# Side-chain swaps in a minibinder against a YybH family protein

The target was a YybH family protein from Rhodobacterales.

Target sequence: MSAANFIKDYEAALGTQDWNEVGPLIGEDARIVFSDGSLFEGKLAIQAAYERNFASIEGESYRMENIRWLAESSDTAAYMFDYYWAGYISGKDASGSGRGTAVLVRAKGKWVLIGEQLGPMNK

Starting binder: NEETEEPFKEVEEILSDLSKERQMEILRMLRDAPDDEAMKEILESELGIDRDEPGMDELVDIFRIVVTVLFHP

All structures and binding outcomes here were computed, not measured.

## Step 1: His72Tyr

The binder carrying His72Tyr matched the starting design in predicted binding. In the binder's C-terminal loop, histidine hydrogen-bonded to the target's Glu60 and Trp85. Tyrosine kept the Glu60 bond and packed more widely, but lost the Trp85 bond, perhaps an even trade. His72 stayed.

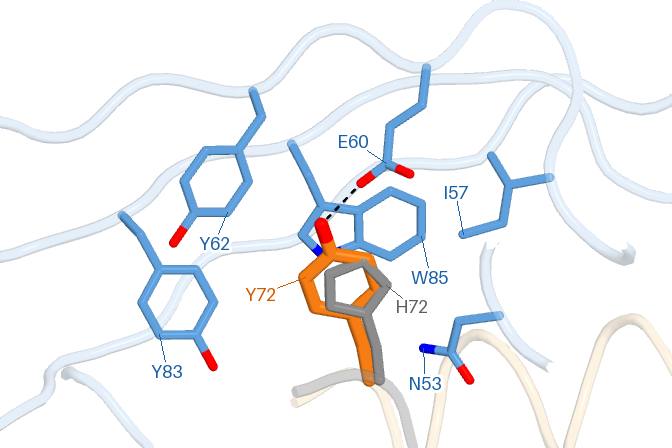
His72Tyr near target Glu60, Tyr62 and Trp85, with the old side chain gray, the new orange and target residues blue. Only one of the repeated predictions is pictured each time, with dashes for its possible hydrogen bonds; some don't hold up in repeat predictions, and the text doesn't count them.

## Step 2: Leu70Ala

Predicted binding with Leu70Ala held. Both side chains, on binder helix 4, only grazed the target's Asp36, so trimming leucine apparently cost little. The swap was not kept.

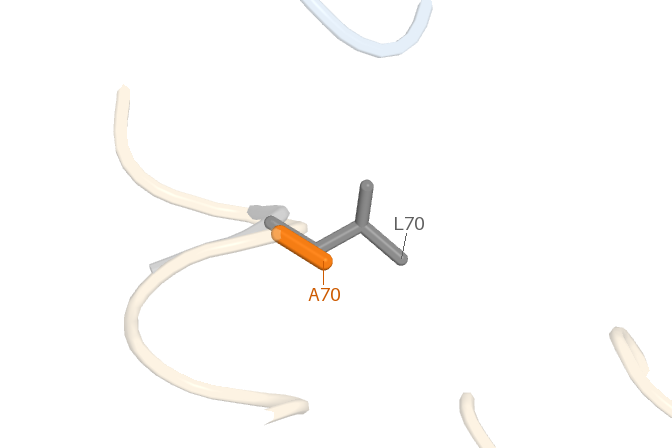
Leu70Ala, with no target residue near enough to draw.

## Step 3: Asn1Asp + Asp61Tyr

With Asn1Asp + Asp61Tyr, the binder was predicted to bind less avidly. Its N-terminal Asn1 had hydrogen-bonded to target Ser95, and Asp61 on helix 4 had rested against target Ser90. The variant could not be placed reliably, leaving the cause unclear, and both swaps were dropped.

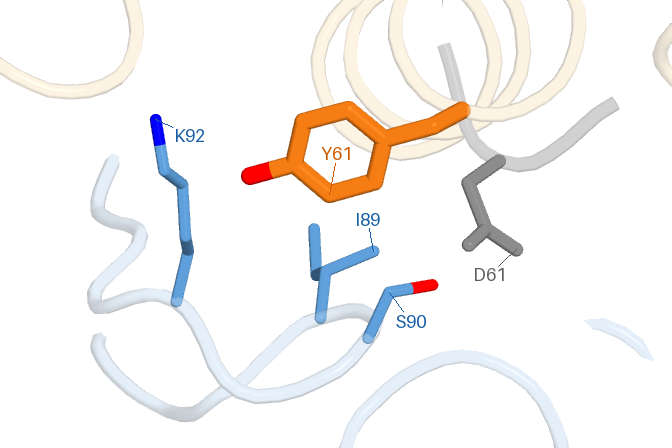
Asp61Tyr beside target Ile89, Ser90 and Lys92.

## Step 4: Glu3Asp + Ile65Val

With Glu3Asp + Ile65Val, the modelled complex seemed just as tightly bound. On helix 1, the shorter acid preserved the hydrogen bond to the backbone of target Asp93. On helix 4, valine lost isoleucine's reach to target Ser90 and Lys92 but still met Ile89, possibly the contact that mattered. Neither swap was retained.

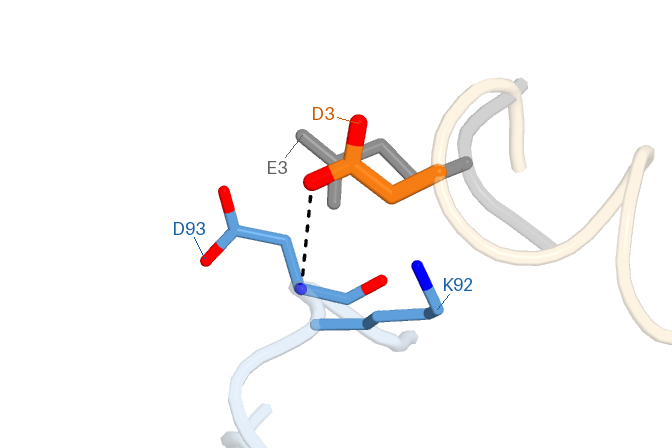
Glu3Asp beside target Lys92 and Asp93.

## Step 5: Asn1Tyr + Ile65Glu

For Asn1Tyr + Ile65Glu, binding was expected to decrease, and no dependable binding geometry emerged. A carboxylate would be a poor partner for the target's hydrophobic Ile89, but replacing the binder's Asn1 could also have hurt. The pair was discarded.

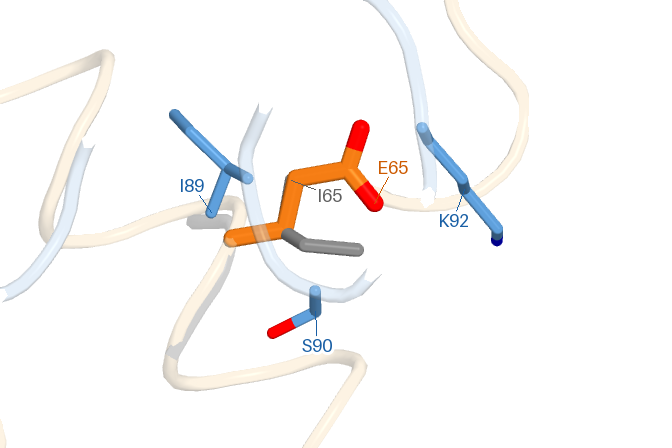
Ile65Glu near target Ile89, Ser90 and Lys92.

## Step 6: Pro73Gln

Predicted binding by the Pro73Gln variant far surpassed that of the starting design. The terminal proline had packed against target Phe34 and Tyr50. Glutamine lay among Phe34, Tyr62, Tyr83 and Leu118, hydrogen-bonded to Tyr62, and made a backbone-to-backbone bond with Ser35.

Unlike proline, glutamine has a backbone NH to donate and a polar tip, which probably suited this pocket of rings and hydroxyls. The neighbouring His72 also shifted its backbone bond from target Ser35 to Asn53. This became the working design.

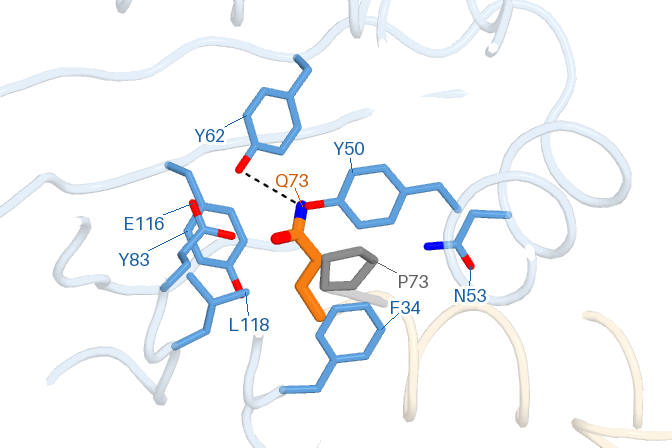
Pro73Gln among target Phe34, Tyr62, Tyr83 and Leu118.

## Step 7: Glu3Arg + Gln73Leu

The binder carrying Glu3Arg + Gln73Leu fell far short of the working design in predicted binding. Arg3 exchanged a hydrogen bond to the backbone of target Asp93 for a salt bridge with that residue. Leu73 filled the same pocket as glutamine but could not hydrogen-bond to target Tyr62. That loss was a plausible cause, though either swap might have been responsible. Both were dropped.

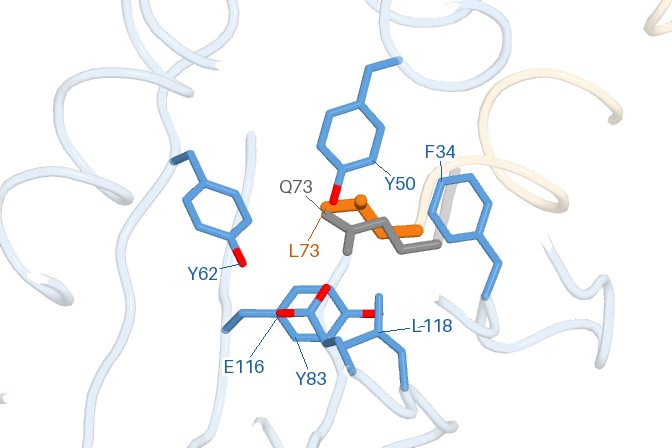
Gln73Leu among target Phe34, Tyr62, Tyr83 and Leu118.

## Step 8: Arg28Tyr

Predicted binding with Arg28Tyr improved. On binder helix 2, arginine had formed a salt bridge with the target's Asp36, whereas tyrosine both hydrogen-bonded to that loop residue and packed against it. A rigid ring may have fitted better than a flexible charged chain. Tyr28 joined the working design.

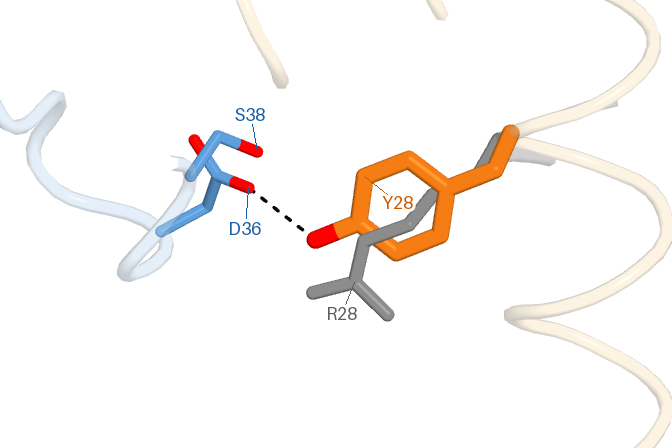
Arg28Tyr beside target Asp36 and Ser38.

## Step 9: Asp32Ser + Thr68Val

With Asp32Ser + Thr68Val, the binder was expected to bind far less avidly. Serine on helix 2 gave up aspartate's salt bridge to target Arg52. Valine on helix 4 kept threonine's packing against target Ser56, Ile57 and Ile89. Hydrogen bonds from the binder's Tyr28 and Arg31 to Asp36 and Ser38 also disappeared, suggesting a disturbed helix 2, but neither swap could be blamed alone. Neither was kept.

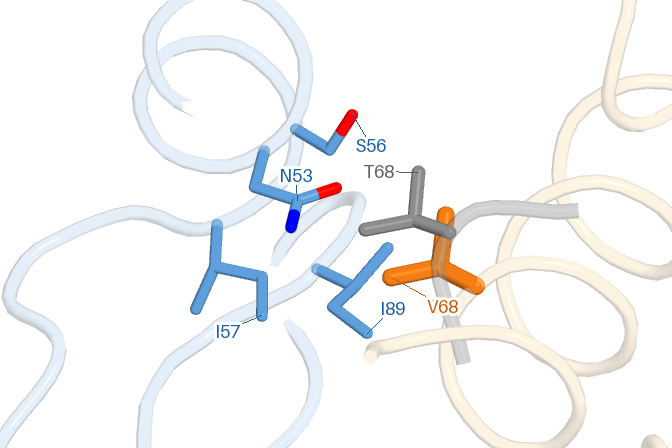
Thr68Val against target Ser56, Ile57 and Ile89.

## Step 10: Arg31Asp

With Arg31Asp, the modelled complex seemed much more loosely bound. Arginine on helix 2 had hydrogen-bonded to target Ser38 and packed against Arg52, despite their like charges. Aspartate hardly reached Arg52 and lost the Ser38 bond, so length apparently mattered more than charge pairing with Arg52. Arg31 stayed.

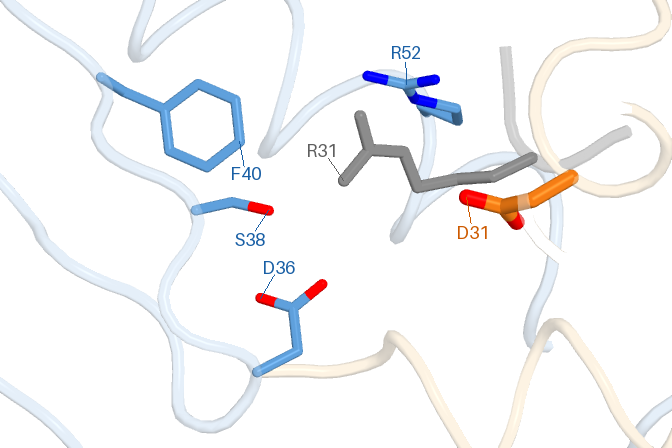
Arg31Asp near target Asp36, Ser38, Phe40 and Arg52.

## Step 11: Asp32Trp

Once Asp32Trp was introduced, binding was expected to decrease. Tryptophan spread over target Phe40, Ala48, Ala49 and Arg52, but the salt bridge to Arg52 went, as did the binder's Arg31 bond to Ser38. The extra packing seemingly did not repay those polar losses, and Asp32 remained.

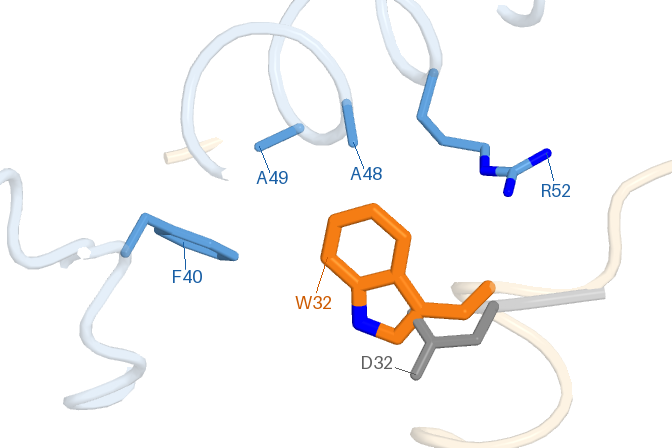
Asp32Trp against target Phe40, Ala48, Ala49 and Arg52.

## Step 12: Arg64Ser

Predicted binding by the Arg64Ser variant trailed that of the working design. Arginine on helix 4 had by now only brushed target Ser56, Ile89 and Ser90, and serine still brushed the last two. Such faint contacts did not explain the decline, although serine is also a poorer helix former. Arg64 stayed.

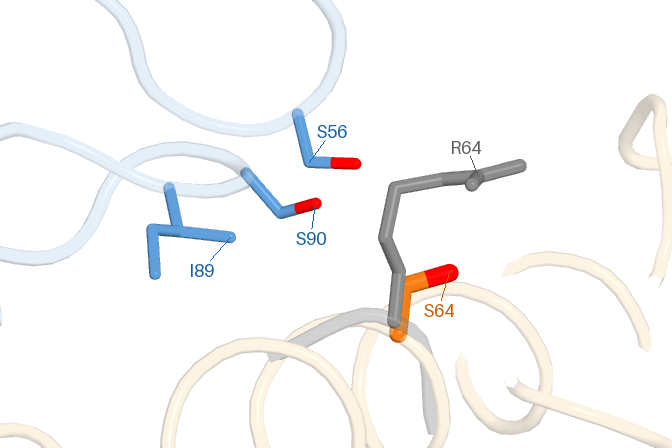
Arg64Ser near target Ser56, Ile89 and Ser90.

## Step 13: Phe71Asn

The binder carrying Phe71Asn badly underperformed the working design in predicted binding. Phenylalanine, at the end of helix 4, had packed against target Asp36, while the asparagine variant had no trustworthy placement. The ring may have braced the binder's terminal loop as well as covering the target. Phe71 was retained.

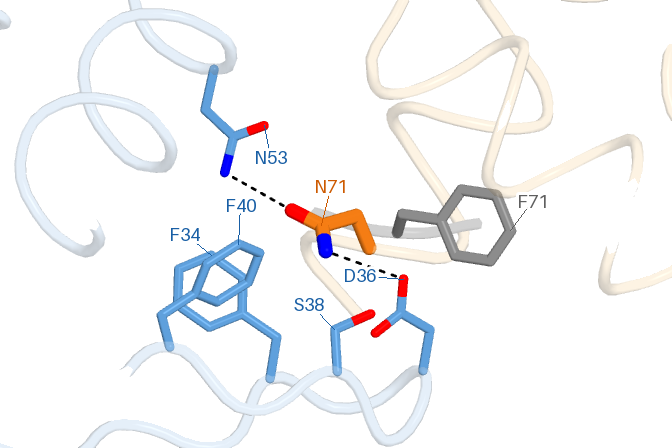
Phe71Asn near target Phe34, Asp36 and Asn53.

## Step 14: Gln73Glu

Predicted binding with Gln73Glu worsened sharply. Glutamate hydrogen-bonded to target Ser35 and Tyr83, but lost glutamine's Tyr62 bond and its backbone pairing with Ser35. The two side chains are almost the same size, so the likely problem was placing a charge in a largely aromatic pocket. Gln73 stayed.

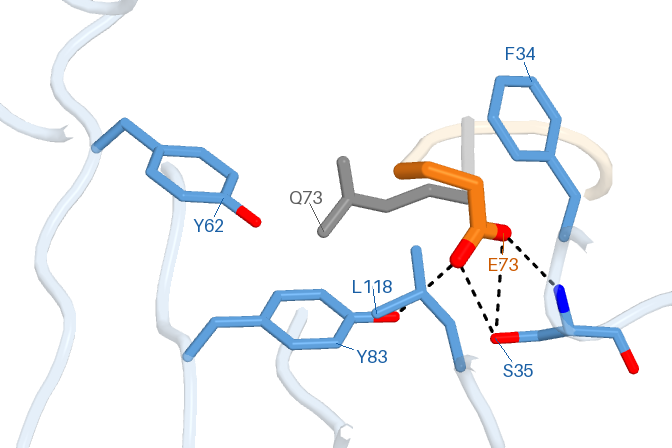
Gln73Glu among target Phe34, Ser35, Tyr62 and Tyr83.

## Step 15: Lys20Pro + His72Tyr

With Lys20Pro + His72Tyr, the binder was predicted to bind more avidly. Position 20, on helix 2, made no lasting target contact as either residue. Tyr72 lost histidine's hydrogen bond to target Trp85, kept those to Asn53 and Glu60, and added packing against Ile57, Glu60, Tyr62 and Tyr83.

His72Tyr alone had made little difference in the starting design. Its larger ring may have paid off beside Gln73, or proline may have helped the binder's fold. Both swaps entered the working design.

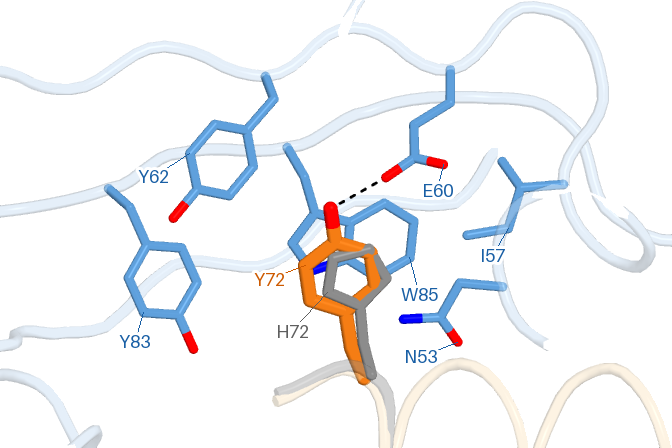
His72Tyr among target Asn53, Ile57, Glu60, Tyr62, Tyr83 and Trp85.

## Step 16: Pro7Asp

With Pro7Asp, the modelled complex seemed just as tightly bound. Aspartate on helix 1 kept proline's packing against target Lys92 and added a salt bridge to it, while the binder's Arg31 lost its Ser38 bond. That loss, or competition from water, may have offset the new charge pair. Pro7 stayed.

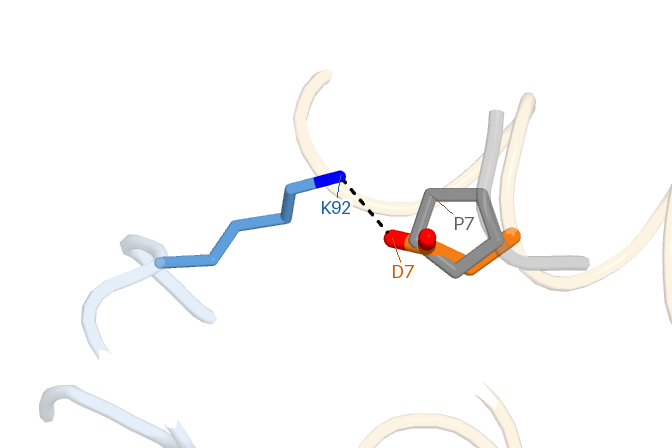
Pro7Asp beside target Lys92.

## Step 17: Arg64Tyr + Thr68Leu

For Arg64Tyr + Thr68Leu, binding was expected to fall steeply, and the complex could not be modelled with confidence. Thr68 had sat against target Ser56, Ile57 and Ile89, with Arg64 one helical turn away. Bulkier groups may have crowded this face of helix 4, though their separate effects were unknown. Both were dropped.

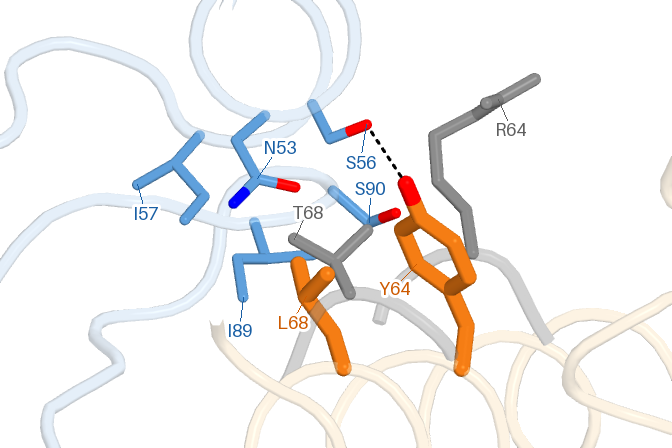
Arg64Tyr + Thr68Leu near target Ser56, Ile57, Ile89 and Ser90.

## What this target wants from a binder

The best design carried Lys20Pro + Arg28Tyr + His72Tyr + Pro73Gln. Its modelled interface was confident, and its predicted binding far exceeded that of the start.

Final binder: NEETEEPFKEVEEILSDLSPERQMEILYMLRDAPDDEAMKEILESELGIDRDEPGMDELVDIFRIVVTVLFYQ

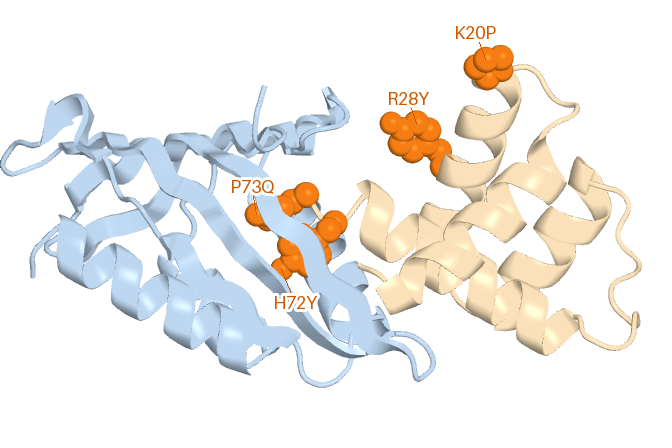
The final complex, with the target pale blue, the binder pale orange and the changed side chains as orange spheres.

The predictions favored a neutral amide at binder position 73, able to pair its backbone with target Ser35 and hydrogen-bond to Tyr62. Beside it they favored Phe71 and, in the company of Pro20, a tyrosine at 72 lying against the target's Tyr62, Tyr83 and Trp85.

On helix 2, they favored Tyr28 against target Asp36 and a long Arg31 reaching Asp36 and Ser38. Asp32 was also preferred, although its salt bridge to Arg52 was not evident in the final model. On helix 4, the better designs kept Arg64, a compact Thr68 and a hydrophobic residue at 65 against target Ile89. Leu70 tolerated trimming.

The predictions argued against acids at binder positions 31 and 73, asparagine at 71, serine at 64 and tryptophan at 32. They gave no reward for the extra salt bridge from position 7 to the target's Lys92.